# Fitting a minibinder to bacterial thioredoxin

Our starting design is an 88-residue minibinder that lays its third strand and second helix against bacterial thioredoxin.

Target sequence: MKVVTDNTFAADVLQSDKPVLVDFWAEWCVPCKKVDPLLAEIAESELGSQVEIVKVNIDENPQTAMAYQVMSVPTLTIFKGGERVNSVAGAKPKSFLVNFIESAL

Starting binder: LPYSLEPVPKPGGVVLLIVKDKDGEEPMVFPITLQALEEQPEEYIRRFRDFLKGEGASQKDIEAEIAEFKKELAKILPYLKAVAAANQ

Predicted complex (target, then binder):
């Protein structure tokens, strides 16, 4: 999955022509590791052609984490048209993630 | 309660507050810092409330879990203040 940083967030997320699902994570976050393979499966599916799925490490990108008040991980946030349109906290099963993405298309 | 909370101190003035479910899984973790706790304590609470709502918890269970979460934050705060004072 694509890695986004403080320096690339505006171009890759806010200015994207597609909805963007941002996975906020950290190395010490055990539940984040359960979410990663599920997002990879979705990215490879037909739904993955309709959404950009990216990762932001909150320790390496404190400006973005602070700007969106990321106070827990994993946090999954959908951006559309440069705006945060939906957010969910905690690890979720694949069926939840699919529905979460579809609701923002 | 359906969740328990485990504080784990880290170097650098951080306490990881780990959320555990009845099966021993960890659906989420809060990195608690003195700055965030002093400036935005309600944001931690709002995040946990949103998580509980998303898991389908009853309003009664949500209030009980939030009460326990606040107790954990109240224990973490003086610890983080002591760590900050030691580093001056």
């Amino acid at each position: 999955m694509k890695v986004v940083t403080d320096n690339t967030f505006a171009a890759d997320v806010l200015q994207s022509d597609k909805p963007v699902l941002v996975d906020f994570w950290a190395e010490w976050c055990v539940p984040c590791k359960k979410v990663d393979p599920l997002l990879a499966e979705i990215a490879e599916s037909e739904l993955g052609s309709q959404v950009e799925i990216v990762k932001v490490n909150i320790d390496e990108n404190p400006q973005t984490a602070m700007a969106y008040q990321v106070m827990s991980v994993p946090t999954l946030t959908i951006f559309k048209g440069g705006e945060r349109v939906n957010s969910v906290a905690g690890a979720k099963p694949k069926s939840f993630l699919v529905n979460f993405i579809e609701s923002a298309l | 309660l359906p969740y328990s909370l485990e504080p784990v101190p880290k170097p650098g003035g951080v306490v990881l507050l780990i959320v555990k479910d009845k099966d021993g899984e960890e659906p989420m973790v809060f990195p608690i810092t003195l700055q965030a706790l002093e400036e935005q304590p309600e944001e931690y609470i709002r995040r946990f409330r949103d998580f509980l709502k998303g898991e389908g918890a009853s309003q009664k269970d949500i209030e009980a879990e939030i009460a326990e979460f606040k107790k954990e934050l109240a224990k973490i705060l003086p610890y983080l203040k002591a760590v900050a004072a030691a580093n001056q």

Along that strand, binder P27 and V29 form backbone hydrogen bonds with target A91 and V73, respectively. Binder L16, V29 and P31 gather around target W28, and binder F30 rests on target S72. From the helix, binder E43 and Y44 meet target M71, while binder F51 covers target A89 and G90. Salt bridges join binder E25 to target K34 and binder E55 to target K92.

All structures and shifts in binding here are computed predictions, untested by experiment. Each round alters the parent sequence, the best design so far, and its substitutions carry forward only if the variant ranks better.

## Round 1

Problem: What does E25→Q/M28→F do to the binder?

Solution: Predicted binding is far weaker. The salt bridge to target K34 becomes a hydrogen bond, and phenylalanine presses against target S72 and G90, which methionine only grazed. The rigid ring may crowd the strand, though the paired substitutions leave the cause uncertain.

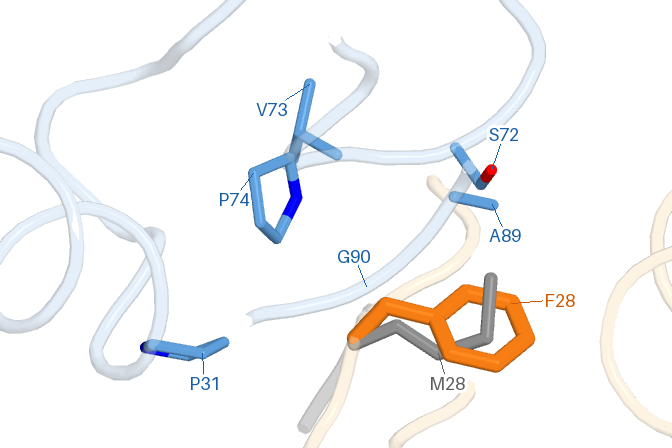
Binder M28→F near target S72 and G90, with the old side chain gray, the new one orange and target residues blue. Here and below, any dashes link polar atoms that lie close in one sampled model; some don't hold up in repeat predictions, and the text doesn't count them.

## Round 2

Problem: How does V29→L/Y44→K fare?

Solution: It ranks far worse. In the parent sequence, V29 nestles against target W28 and P31, and Y44 against target M71. The variant cannot be placed reliably, so its contacts are unknown. Leucine may fit the strand poorly, or charged lysine may be a poor neighbour for methionine.

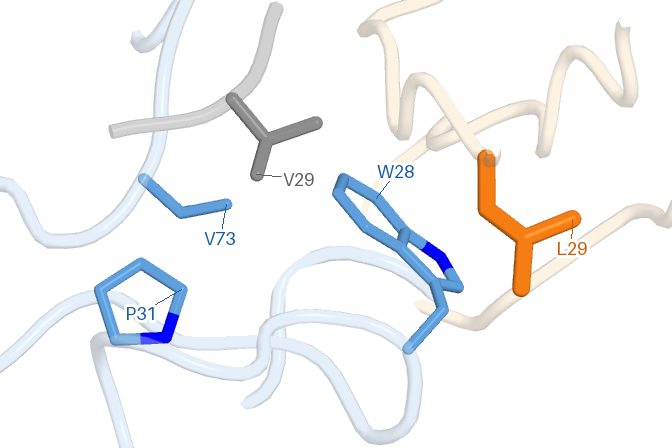
Binder V29→L, overlaid on the earlier design's pose, with target W28, P31 and V73.

## Round 3

Problem: Does A36→P, in the binder's first helix, matter?

Solution: Predicted binding is essentially unchanged. Alanine only brushes target M71 and proline makes no lasting contact, so there is probably little to lose here.

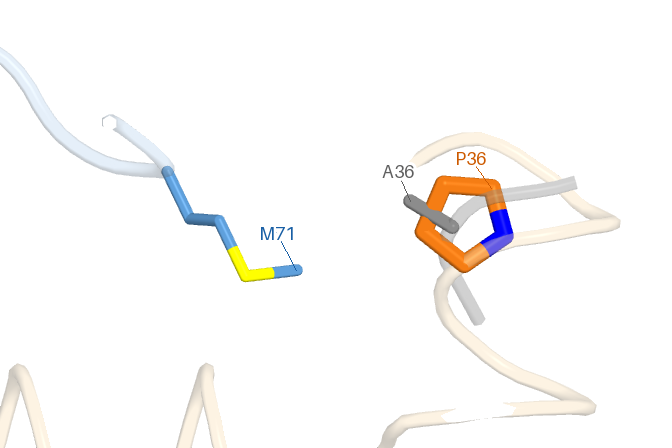
Binder A36→P beside target M71.

## Round 4

Problem: What happens when G54→V adds a side chain to the binder's second helix?

Solution: Predicted binding is stronger, and V54 joins the parent sequence. Glycine hardly reached target K92, whereas valine settles against target F96. Burying a nonpolar side chain against that aromatic ring is the likely benefit.

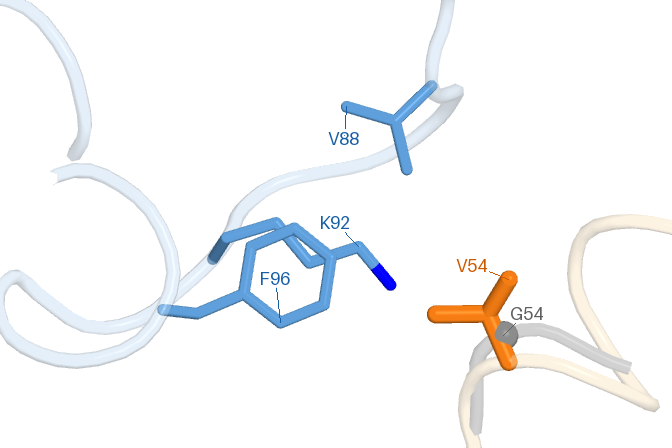
Binder G54→V with target V88, K92 and F96.

## Round 5

Problem: P27→V/P31→R replaces two prolines in the binder's third strand. What follows?

Solution: The variant ranks better and becomes the parent sequence. Valine keeps the backbone bond to target A91. Arginine still leans on target W28, adding a salt bridge to target D59 and a backbone hydrogen bond with target M71. Nearby, binder E26 gains contacts with target V30, P31 and K34.

Proline lacks a backbone amide hydrogen, so replacing it plausibly lets the strand pair more fully. Neither substitution can be credited alone.

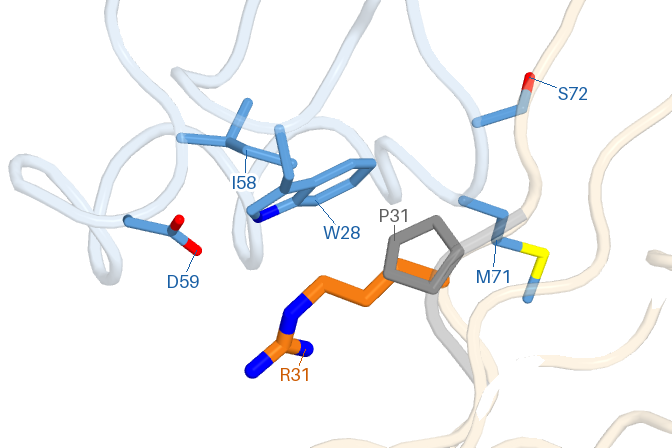
Binder P31→R with target W28, D59 and M71.

## Round 6

Problem: Where does R31→K/Q40→N rank?

Solution: About level with the parent sequence. Lysine reproduces arginine's contacts with target W28, D59 and M71. The shorter asparagine, in a binder loop, loses the hydrogen bond to target Q69, suggesting that this bond contributes little.

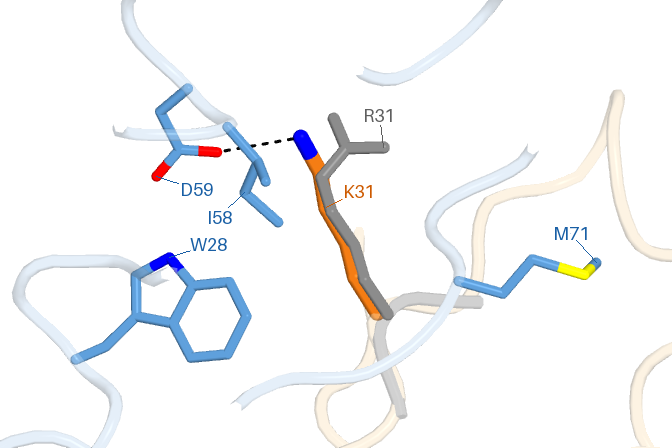
Binder R31→K with target W28, D59 and M71.

## Round 7

Problem: What is the effect of R47→M in the binder's second helix?

Solution: Predicted binding holds steady. The hydrogen bond to the backbone of target Q69 disappears, while methionine lies against target M71 as arginine did. That polar link appears dispensable.

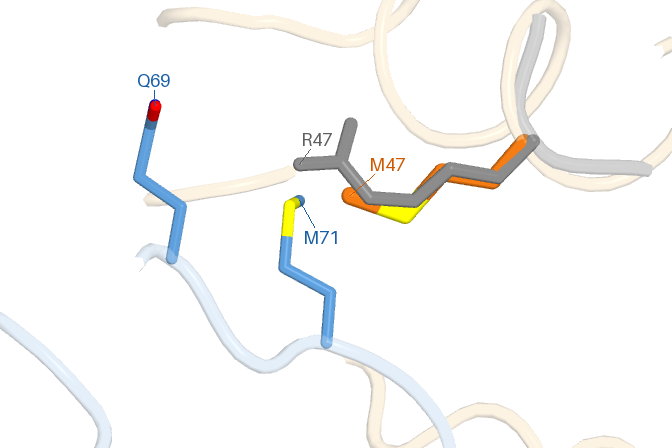
Binder R47→M with target Q69 and M71.

## Round 8

Problem: Back on the strand, what should we expect from M28→S/V29→I?

Solution: The rank hardly moves. Serine only skims target S72 and G90, where the parent's methionine now sits snugly. Isoleucine preserves the contacts with target W28 and P31 and the backbone bond to target V73. Like valine, it branches next to the backbone, which probably suits this strand.

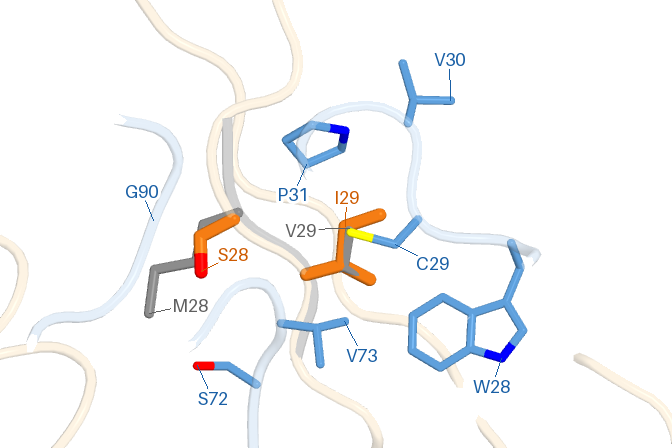
Binder M28→S/V29→I with target W28, P31, S72, V73 and G90.

## Round 9

Problem: E43→A trims a side chain on the second helix. Does the ranking shift?

Solution: It stays about the same. Alanine still meets target M71, so glutamate's charge seems unnecessary. Binder R47 also trades its bond to target Q69 for hydrogen bonds to target T75 and S87 and contact with target A89.

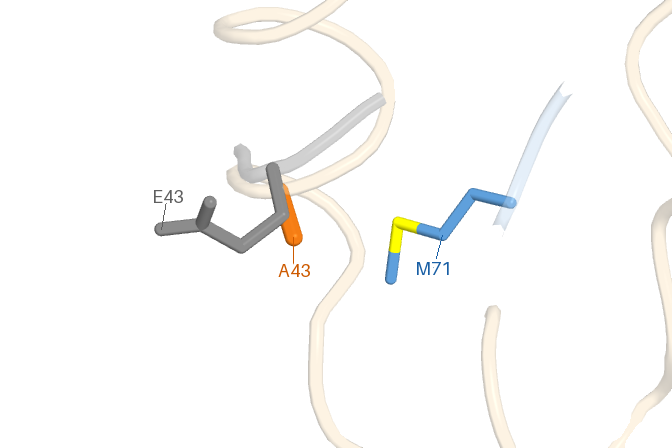
Binder E43→A beside target M71.

## Round 10

Problem: How does V27→M/Y44→F compare with the parent sequence?

Solution: Predicted binding is similar. Methionine retains the backbone bond to target A91, and phenylalanine stays against target M71, suggesting that tyrosine's hydroxyl is optional. Binder M28 loosens from target S72 and G90 without evident cost.

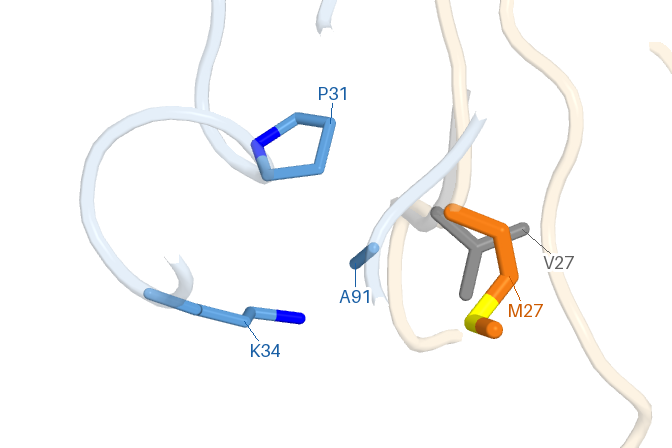
Binder V27→M with target P31, K34 and A91.

## Round 11

Problem: F30→I/R31→D swaps a ring and reverses a charge on the strand. What results?

Solution: The variant ranks about the same. Isoleucine maintains contact with target S72. Aspartate forfeits the salt bridge to target D59 but keeps the contact with target W28 and the backbone bond with target M71. Elsewhere, binder R47 settles against target Q69 and binder F51 leaves target G90. Backbone pairing may therefore matter more than charge at binder position 31.

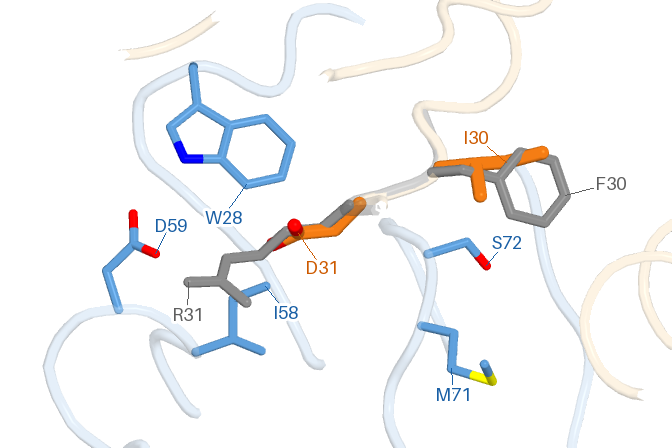
Binder F30→I/R31→D with target W28, D59, M71 and S72.

## Round 12

Problem: What comes of A36→R/F51→I, in the binder's first and second helices?

Solution: Predicted binding is weaker. Arginine gains a hydrogen bond to the backbone of target V70 and closer contact with target M71. Isoleucine meets target A89 instead of G90, and binder M28 slips off target S72. Losing the flat ring over glycine may outweigh the additions, although neither substitution is tested alone.

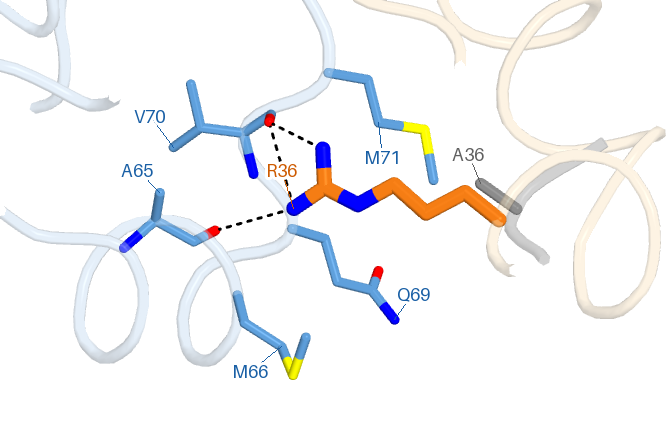
Binder A36→R with target Q69, V70 and M71.

## Round 13

Problem: What does E26→W do in the loop before the binder's third strand?

Solution: It leaves predicted binding much as it was. Tryptophan lies against target V30 and P31, as glutamate did, while the backbone hydrogen bond to target K34 is lost. The extra bulk apparently brings no net benefit.

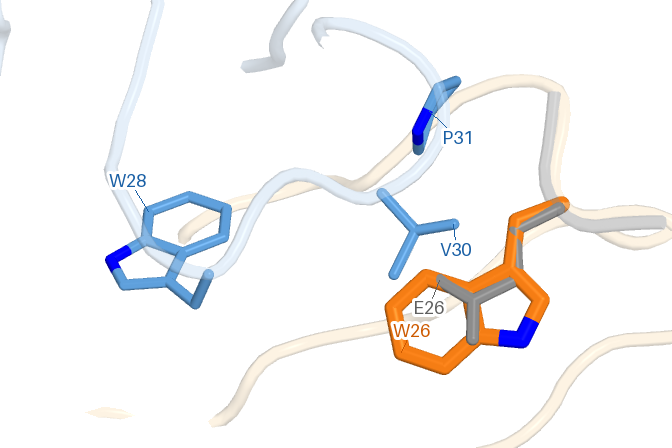
Binder E26→W with target W28, V30 and P31.

## Round 14

Problem: E25→S/R47→A replaces two charged binder residues with small ones. How does it rank?

Solution: Roughly even with the parent sequence. The salt bridge to target K34 and the hydrogen bond to target Q69 both vanish, and alanine scarcely reaches target M71. New contacts, binder F30 with target M71 and binder V54 with target V88, may compensate. This tolerance at position 25 points toward M28→F as the likelier trouble in round 1.

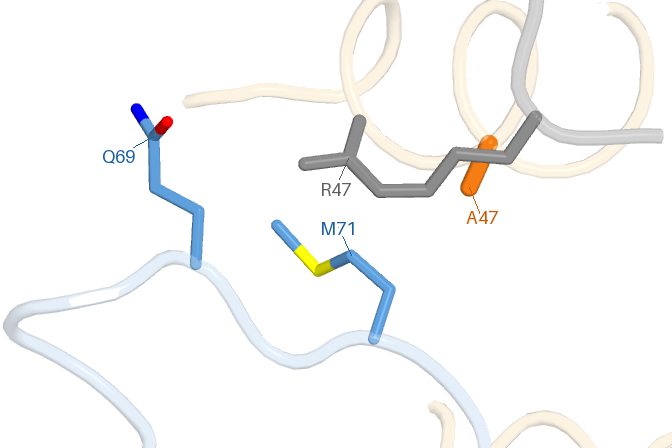
Binder R47→A with target Q69 and M71.

## Round 15

Problem: What about L16→F/F51→D, in the binder's second strand and second helix?

Solution: Predicted binding is far weaker. Binder residue 16 still touches target W28. Aspartate exchanges the ring's contact with target G90 for a salt bridge to target K92, and binder R47 comes near the similarly charged target R84. Putting a charge where a nonpolar ring lay is plausibly costly, but that repulsion or the bulkier binder F16 could contribute.

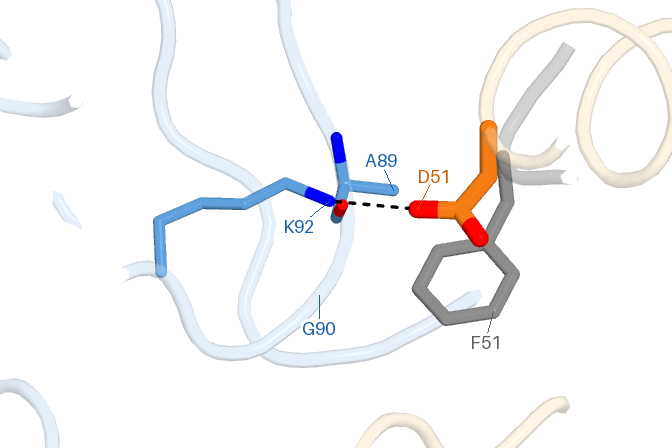
Binder F51→D with target A89, G90 and K92.

## Round 16

Problem: Does adding a charge to the third strand with V27→K make a difference?

Solution: The rank is practically unchanged. Lysine keeps the backbone bond to target A91, which seems indifferent to the side chains tried. Binder E26 loses its bond to target K34, and binder M28 eases away from target S72 and G90, with no apparent penalty.

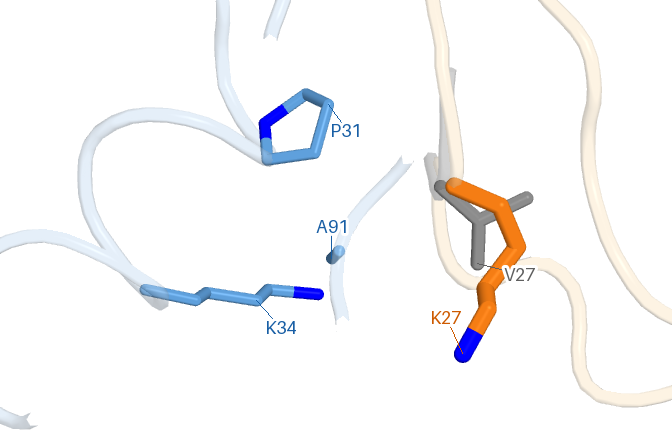
Binder V27→K with target P31, K34 and A91.

## Round 17

Problem: Further along that strand, how does F30→L perform?

Solution: Predicted binding is comparable. Leucine only grazes target M71 and S72, while binder R47 gains contact with target Q69. Together with round 11, this suggests that the ring against target S72 is not essential.

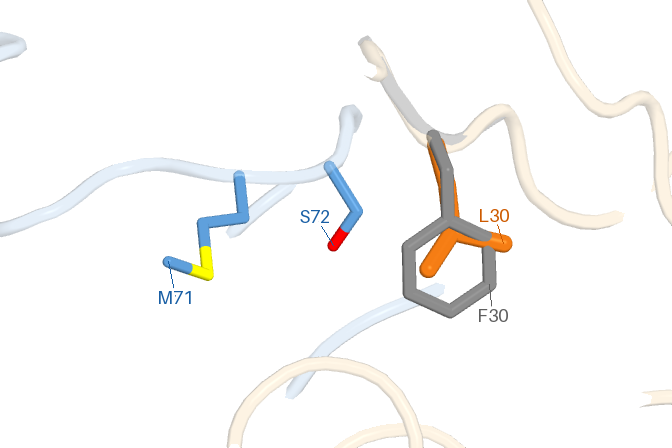
Binder F30→L with target M71 and S72.

## Round 18

Problem: What follows when E55→Q removes a charge from the second helix?

Solution: The variant ranks alongside the parent sequence. The salt bridge to target K92 becomes a hydrogen bond. Water competes for such charged groups, which may explain why a neutral partner serves about equally.

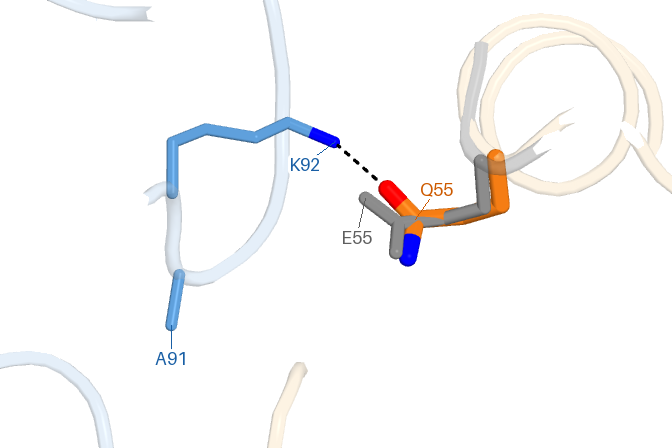
Binder E55→Q with target A91 and K92.

## Round 19

Problem: How does the binder respond to V29→M in its third strand?

Solution: Predicted binding is weaker. Methionine keeps valine's contacts and also reaches target C29, but binder E26 loses its hold on target P31. A long, flexible side chain probably fits less well here than compact valine or isoleucine.

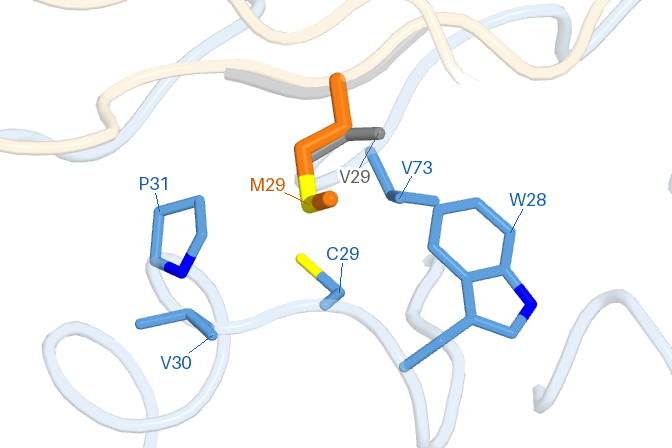
Binder V29→M with target W28, C29, P31 and V73.

## What this target wants

The best design comes from round 5 and carries P27→V/P31→R/G54→V. It ranks far better than the start, and its interface is predicted with confidence.

Final binder: LPYSLEPVPKPGGVVLLIVKDKDGEEVMVFRITLQALEEQPEEYIRRFRDFLKVEGASQKDIEAEIAEFKKELAKILPYLKAVAAANQ

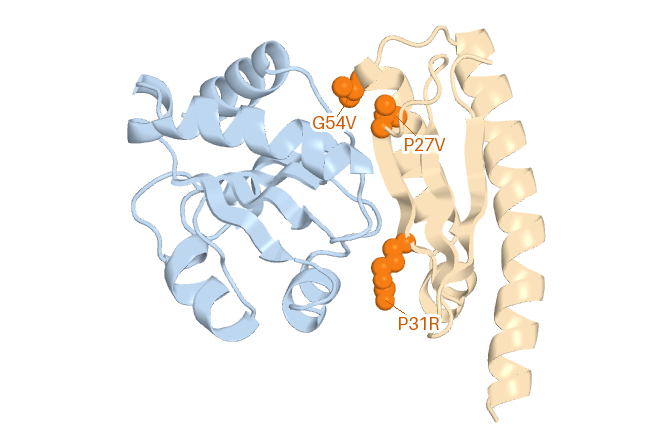
The final complex, with the target pale blue, the binder pale orange and the side chains changed by P27→V/P31→R/G54→V as orange spheres.

The predictions favor a binder strand whose positions 27, 29 and 31 pair with the backbone of target A91, V73 and M71. They prefer valine or isoleucine at 29, against target W28 and P31. Replacing the prolines at binder 27 and 31 together helps, and both positions then accept varied side chains.

On the binder's helix, they favor nonpolar cover: valine at 54 against target F96 and, less certainly, aromatic rings at 51 over target G90 and at 44 beside target M71. Individual salt bridges and side-chain hydrogen bonds appear largely replaceable.

The predictions argue against methionine at binder 29. On evidence from paired substitutions only, they also discourage leucine there, phenylalanine at 28, lysine at 44, and isoleucine or aspartate at 51.